# Shaping a minibinder against the cyclin-dependent kinases regulatory subunit

Our target is the cyclin-dependent kinases regulatory subunit.

Target sequence: MFSNHPFQGRKLSDQERARVLEFQESIHYSPRYSDDTHEYRHVMLPKAMLKVIPSDYFNSETGTLRILTEDEWRGLGVTQSLGWEHYECHAPEPHILLFKRPLNFEAELRAAQQQQYGR

Starting binder: GEEEFLEKVREAAKKFGLAYKAGDRKLIEEYREELLKAIEALIKNLKDESFRFEFKHQMKIYGVVSKEEFDKSSIENREAFKEFLKKLIEKVRQ

Backbone model:
Amino acid sequence: MFSNHPFQGRKLSDQERARVLEFQESIHYSPRYSDDTHEYRHVMLPKAMLKVIPSDYFNSETGTLRILTEDEWRGLGVTQSLGWEHYECHAPEPHILLFKRPLNFEAELRAAQQQQYGR
Amino acid sequence: GEEEFLEKVREAAKKFGLAYKAGDRKLIEEYREELLKAIEALIKNLKDESFRFEFKHQMKIYGVVSKEEFDKSSIENREAFKEFLKKLIEKVRQ
Repeated sequence: MFSNHPFQGRKLSDQERARVLEFQESIHYSPRYSDDTHEYRHVMLPKAMLKVIPSDYFNSETGTLRILTEDEWRGLGVTQSLGWEHYECHAPEPHILLFKRPLNFEAELRAAQQQQYGR
Repeated sequence: GEEEFLEKVREAAKKFGLAYKAGDRKLIEEYREELLKAIEALIKNLKDESFRFEFKHQMKIYGVVSKEEFDKSSIENREAFKEFLKKLIEKVRQ
């Protein structure tokens, strides 16, 4: 982590964060699956967790979670590697977060890290 | 189990979607037929509700269903999933 990384989005209060993190161990992470350009996964929040997430994390018209920034979904306790983008909301199953990442992301990150640090 | 039938539909759907995106009319018809047969087999062998959201999401990713169709579909139970599959057949036949 680098300095000068201000929180992007709406940060949870200490009380809000404490409530949501009670569910962290119950978050379900799917395997990855891909097409020809991206890999995807979904993350399932416990349905009871939705009751303690602040209302401004939701799209009031659909009742689903809105698109969250990386800082925001990490603040909810979602733990996954770099590069994942919360890219789509899904009304029928509002507790499911849909993520995508470029297919070659890990290879390019590793190459960049090796170049940055040398050997 | 149900997993082998799901996998056959996913594989056929991916090939169908790529052929459709490429505009390859011969491959579209070949993979349409393969996909229809795979969906029919899955319907006949439905069992427990496992792995269904990933499957629904993959149908959208591969372009077999639109975002609108994806957003309107439910997989809450066996009957909802069966209805999704029946609609998938109708879409694939077009």

Every structure and binding effect we discuss is computed, not measured.

## 1. F53->D and K67->R

We begin with binder F53, which nestles against target H42, H90, E93, I96 and L98, and binder K67, which touches target E88. With both substituted, predicted binding is sharply reduced, and no reliable arrangement of the complex emerges. Putting a charge beside hydrophobic I96 and L98 is the likely problem, though we cannot separate the substitutions. The starting binder remains our baseline, the best design so far.

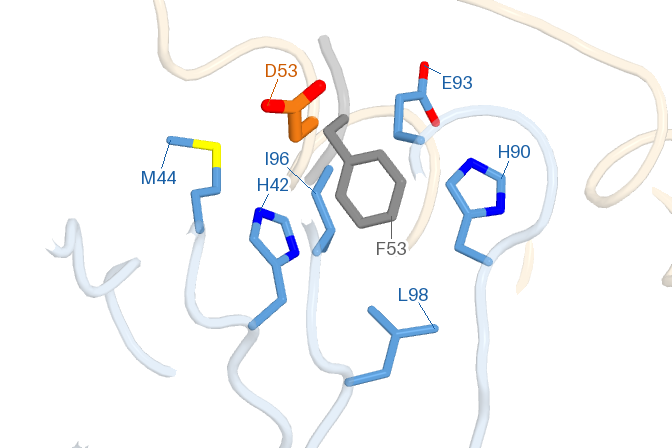
F53->D near target H42, H90, I96 and L98, with the old side chain gray, the new one orange and target residues blue. In every panel, a dashed line is a polar contact in that particular model; the text counts only contacts that most of the models share.

## 2. K21->R and K60->R

These binder lysines form salt bridges, K21 with target D36 and K60 with target E88. With arginines, predicted binding is essentially unchanged. Both bridges survive, so either positive side chain seems to serve. We keep the baseline.

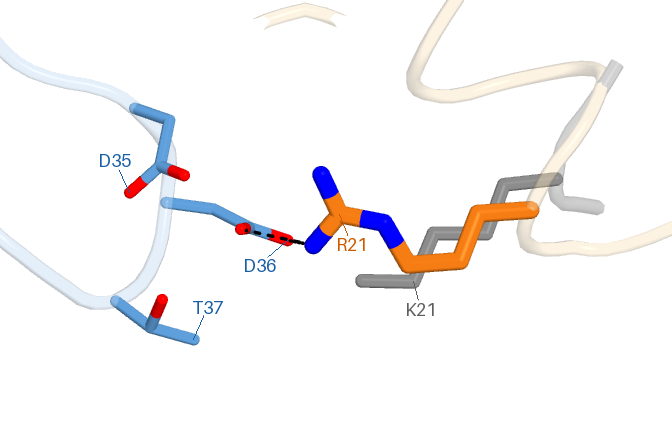
K21->R beside target D35, D36 and T37.

## 3. E54->H and K56->G

Binder E54 rests against target Y33, while K56 hydrogen-bonds to target H90 and pairs with E93. The predicted effect is neutral. The histidine touches target Y33 and H42, and the glycine loses the lysine's contacts. New bonds from the binder backbone to target H90 may compensate. Neither substitution is kept.

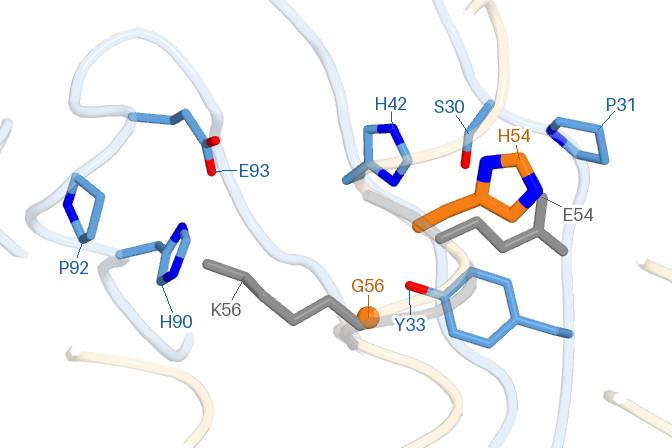
E54->H and K56->G with target Y33, H42, H90 and E93.

## 4. K60->R and Y62->S

Binder K60 bridges to target E88, and Y62 only grazes target S34. This design is expected to be a stronger binder and becomes the baseline. Why? The local contacts don't tell us: the arginine hardly reaches E88, and the serine has no lasting partner. Elsewhere, binder E49 now meets target M44 and binder S50 hydrogen-bonds to target H28, so the benefit may be indirect.

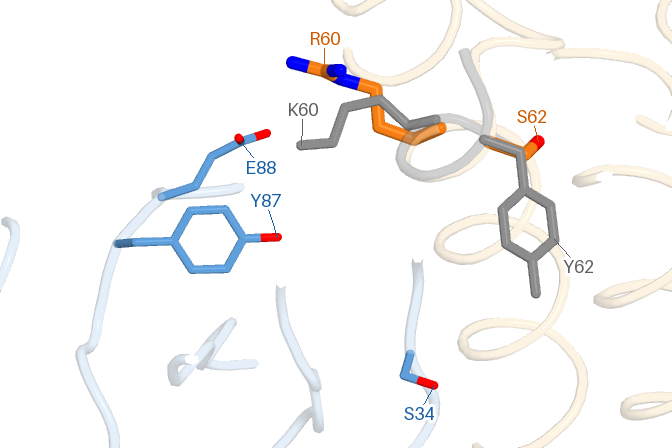
K60->R and Y62->S with target S34, Y87 and E88.

## 5. K56->Y and F70->A

Binder K56 engages target H90 and E93, and F70 lies against target H90 and L98. Replacing them is predicted to destabilize the complex. Tyrosine keeps the H90 contacts but not the salt bridge, while alanine only brushes H90. Since design 3 tolerates losing K56, the missing phenyl ring is the likelier cause. The baseline stands.

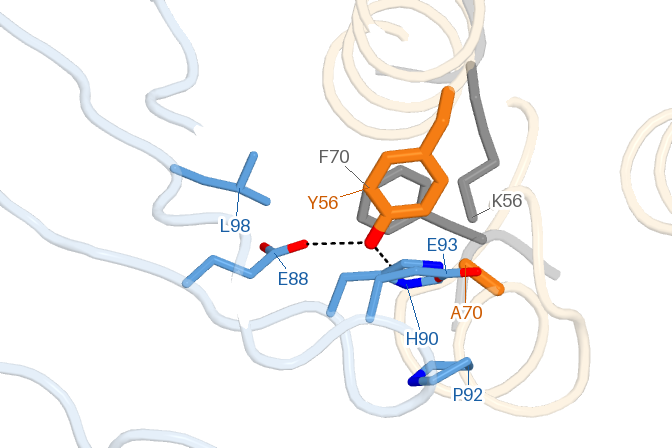
K56->Y and F70->A near target H90, E93 and L98.

## 6. K14->E and I75->S

Binder K14 forms a salt bridge with target D36. In a binder loop, I75 touches target E93 and bonds to it through the backbone. Predicted affinity holds steady. The new glutamate faces the like charge of D36, but the serine adds a hydrogen bond to E93, so the effects may cancel. We carry neither forward.

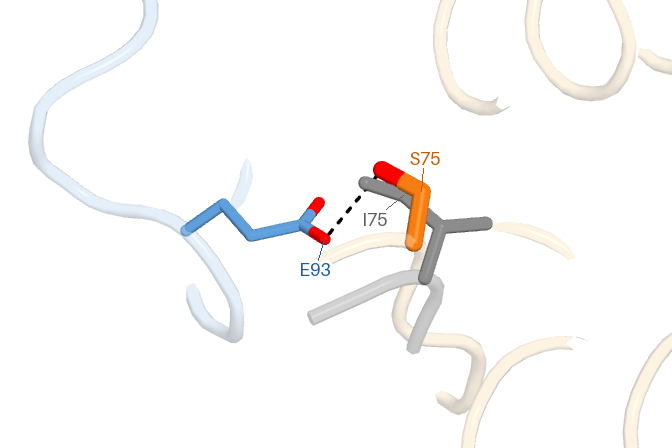
I75->S beside target E93.

## 7. S50->N, K56->Q, R60->T and S74->H

Binder S50 hydrogen-bonds to target H28 and H42. K56 holds target H90 and E93, R60 skims target E88, and S74 bonds to target E93. The predicted effect is strongly negative, and we discard the design. With no dependable docking to inspect, we can only suspect crowding at the serine positions or the loss of positive charges near acidic partners.

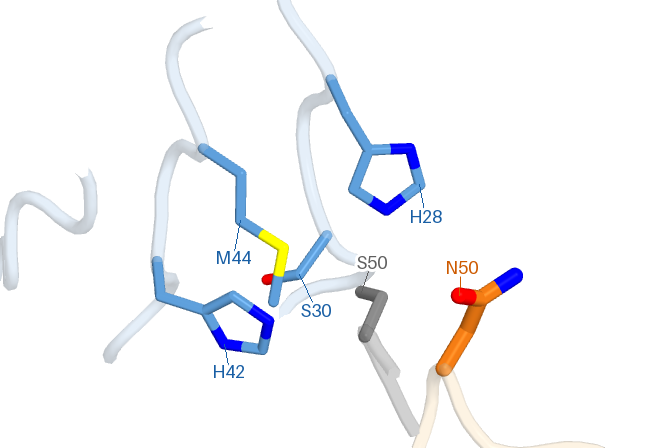
S50->N among target H28, S30, H42 and M44.

## 8. E54->D and Q58->R

Both binder residues lean on target Y33. When we swap them, predicted affinity decreases. Yet both replacements still touch that ring, so the contacts leave the drop unexplained. We stay with the baseline.

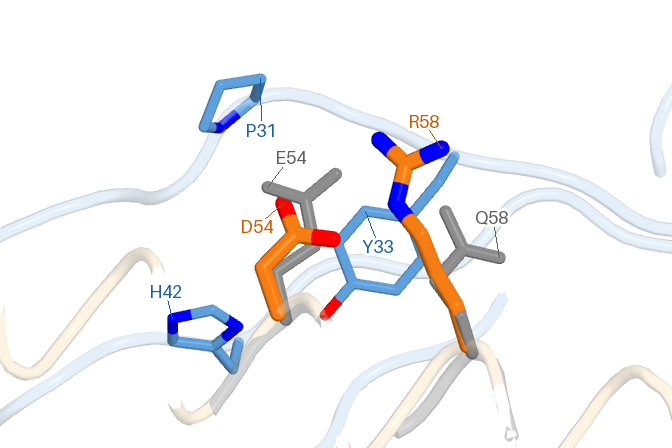
E54->D and Q58->R with target P31, Y33 and H42.

## 9. S74->G and I75->E

In the binder loop, S74 and the backbone of I75 both hydrogen-bond to target E93. This design is expected to be a weaker binder, and we set it aside. Both positions let go of the target, and the binder shifts. Plausibly, glycine loosens the loop while glutamate repels E93.

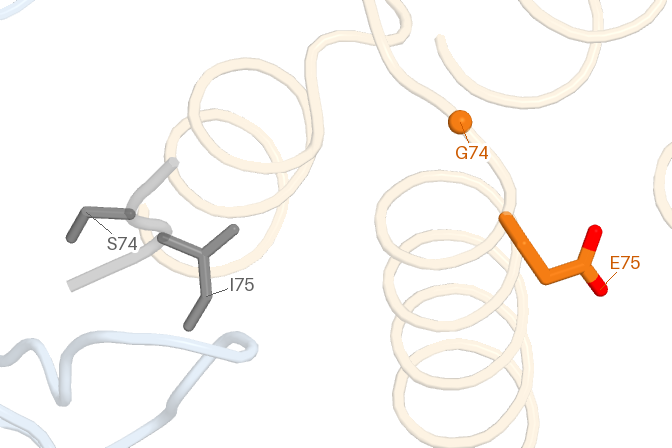
S74->G and I75->E, with the old binder superimposed on the new pose.

## 10. Q58->M and F70->K

Binder Q58 contacts target Y33, and F70 covers target H90 and L98. Predicted binding is reduced, so the baseline holds. Methionine still reaches Y33, but the lysine finds no stable partner, and binder K67 loses its bridge to target E88. Again, suspicion falls on the lost ring.

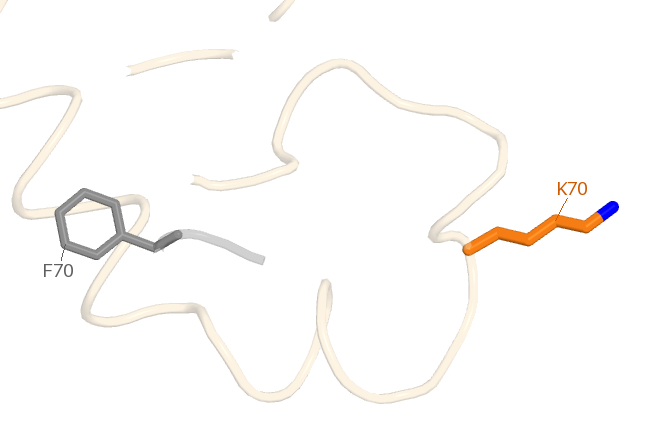
F70->K, with the old binder overlaid on the new pose.

## 11. K56->H and F70->Q

These binder residues share target H90, with K56 also reaching target E93 and F70 target L98. The predicted effect is negative, and we keep neither substitution. Both new side chains make only glancing contacts. Alanine, lysine and glutamine at position 70 all accompany a decline, suggesting a need for a large nonpolar surface, although none is tested alone.

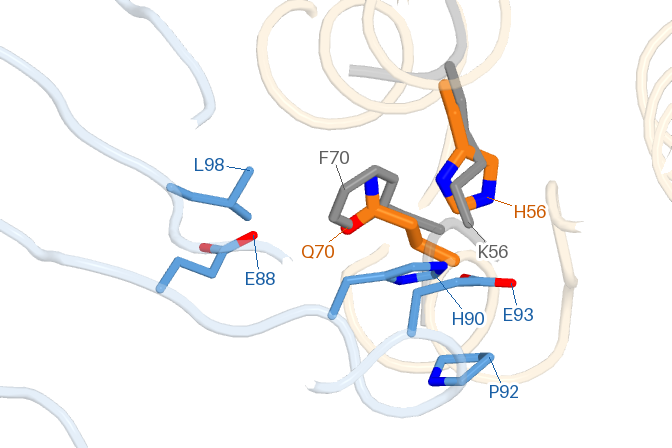
F70->Q and K56->H near target E88, H90, E93 and L98.

## 12. E54->H and I75->N

Binder E54 sits against target Y33, and I75 against target E93. Predicted binding is about the same. Histidine preserves the Y33 contact and asparagine the backbone bond to E93, which may explain the tolerance. The baseline stays.

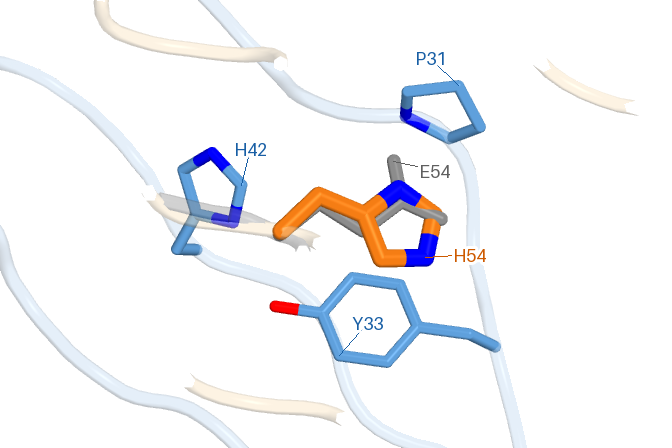
E54->H with target P31, Y33 and H42.

## 13. S50->K, E54->A, H57->R and I75->L

Binder H57 hydrogen-bonds to target Y33 and Y87 and fits against Y33, Y40 and L98. Meanwhile, S50 bonds to target H28 and H42, E54 touches target Y33, and I75 meets target E93. Predicted affinity decreases steeply, and the binder cannot be placed with confidence. Long, charged side chains may fit poorly at 50 and 57, but nothing isolates them. We drop the design.

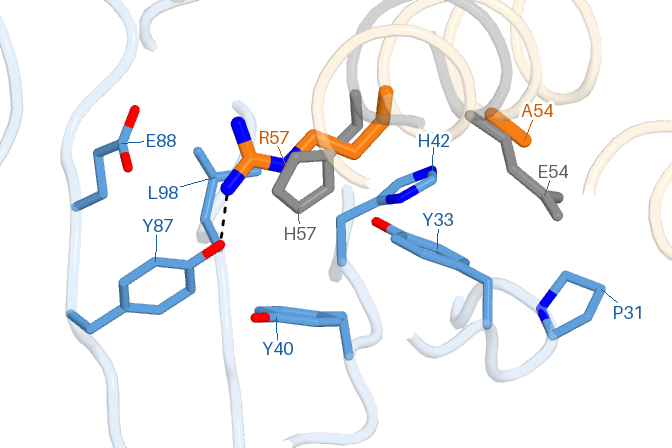
H57->R and E54->A among target Y33, Y40, Y87 and L98.

## 14. K14->E and A41->S

Binder K14 pairs with target D36, while binder A41 has no regular target partner. The pair is predicted to neither stabilize nor destabilize the complex. Neither new residue holds the target, so that salt bridge appears dispensable. We retain the baseline.

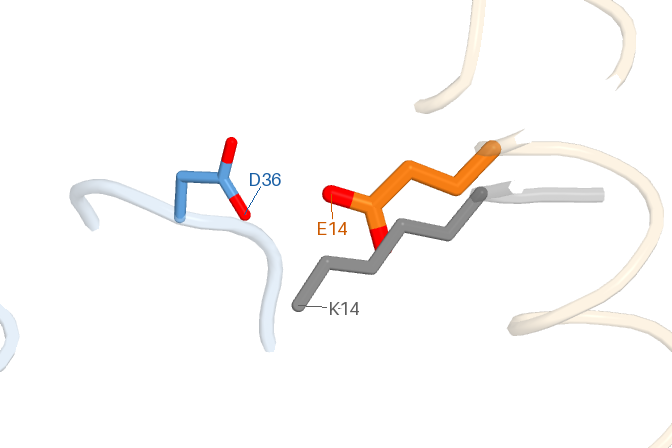
K14->E near target D36.

## 15. L35->F, S62->L, I75->S and E76->S

Binder L35 and S62 make no persistent target contact. I75 engages target E93, and E76 lightly brushes target K47 and E93. Predicted binding is greatly improved, and all four substitutions enter the baseline.

The new leucine rests on target D35, which also gains a contact with binder L18 and a salt bridge with binder K21. Both new serines bond to target E93 through their backbones. A closer fit around D35 and less negative charge near E93 may both contribute, but we cannot apportion the credit.

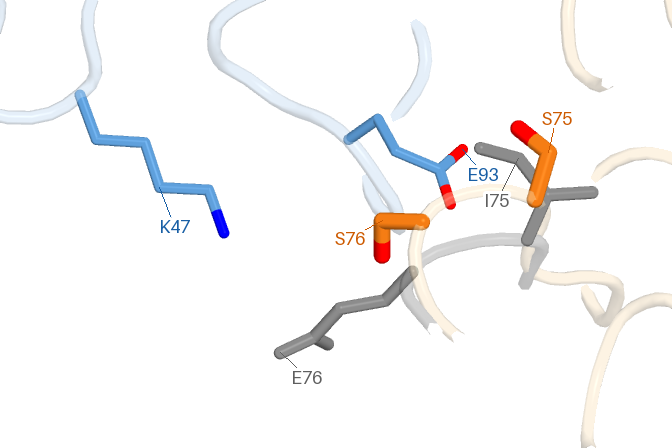
I75->S and E76->S with target K47 and E93.

## 16. S50->N and H57->F

Both binder residues make hydrogen bonds, S50 to target H28 and H42, and H57 to target Y33 and Y87. We get a design expected to be a much weaker binder, and leave it behind. Asparagine touches target M44 instead, while phenylalanine stays against target Y33 and Y40 but cannot hydrogen-bond. Shape without the polar bonds is apparently not enough.

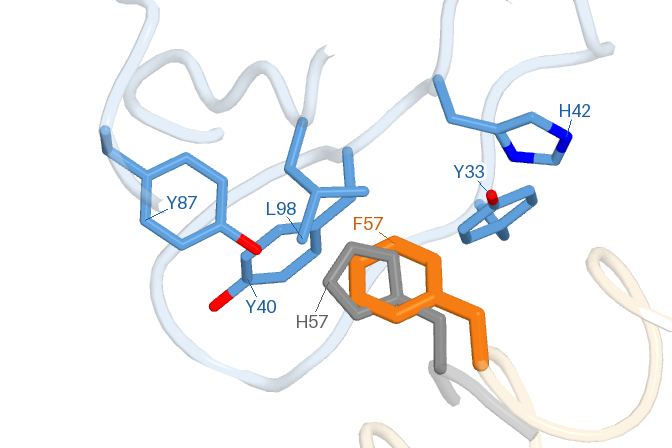
H57->F among target Y33, Y40, Y87 and L98.

## 17. K14->R and K86->E

Binder K14 now hydrogen-bonds to target S34, and binder K86 has no consistent target contact. Predicted affinity increases, giving us a new baseline. Arginine bonds to both the side chain and backbone of S34, while the glutamate stays unengaged. Arginine's extra hydrogen-bond donors are a plausible reason, though an indirect effect of K86->E remains possible.

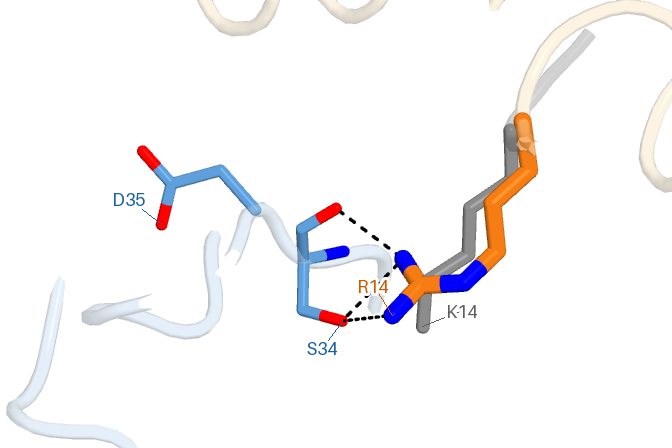
K14->R beside target S34 and D35.

## 18. F53->Y and L62->V

Binder F53 presses against target H42, H90, I96 and L98, and L62 against target D35. These substitutions are predicted to destabilize the complex, so we keep neither. Tyrosine retains the ring's contacts and adds target E93, while valine scarcely reaches D35. The cost may come from burying a hydroxyl, from valine's shorter reach, or both.

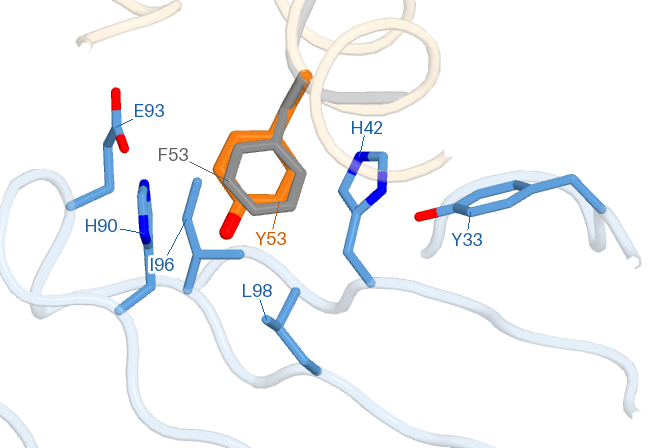
F53->Y with target H42, H90, E93, I96 and L98.

## What the predictions favor

Design 17 is our best overall, with predicted binding far above the start. It carries K14->R, L35->F, K60->R, Y62->L, I75->S, E76->S and K86->E.

Final binder: GEEEFLEKVREAARKFGLAYKAGDRKLIEEYREEFLKAIEALIKNLKDESFRFEFKHQMRILGVVSKEEFDKSSSSNREAFKEFLEKLIEKVRQ

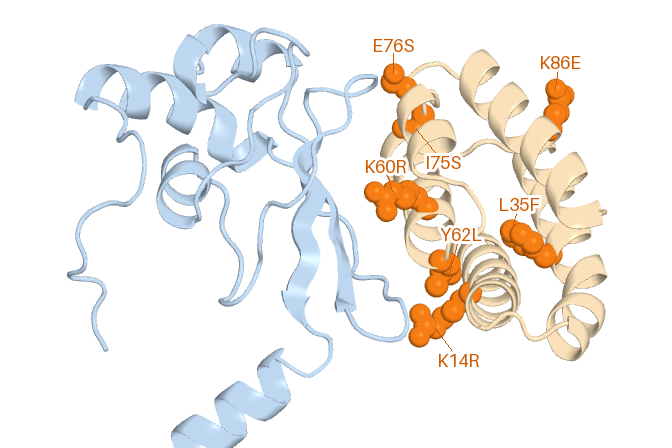
The final complex, with the target pale blue, the binder pale orange and side chains that differ from the start as orange spheres.

So what does this target want? At the center, the predictions favor phenylalanines at binder positions 53 and 70, against target H90 and L98. Alongside them, they favor compact hydrogen-bonding residues: binder S50 for target H28 and H42, and binder H57 for target Y33 and Y87.

Around that center lie acidic target loops. The stretch from S34 to D36 is well matched by binder R14, L18, K21 and L62. Target E88 pairs with binder R60 and K67, and target E93 with binder K56 and the serines at 74 to 76, though individual salt bridges can be expendable.

Since the substitutions come in groups, our cautions are inferences. The predictions argue against small or polar replacements for the two phenylalanines, larger side chains that give up the hydrogen bonds at 50 and 57, and negative charge in the binder loop facing target E93.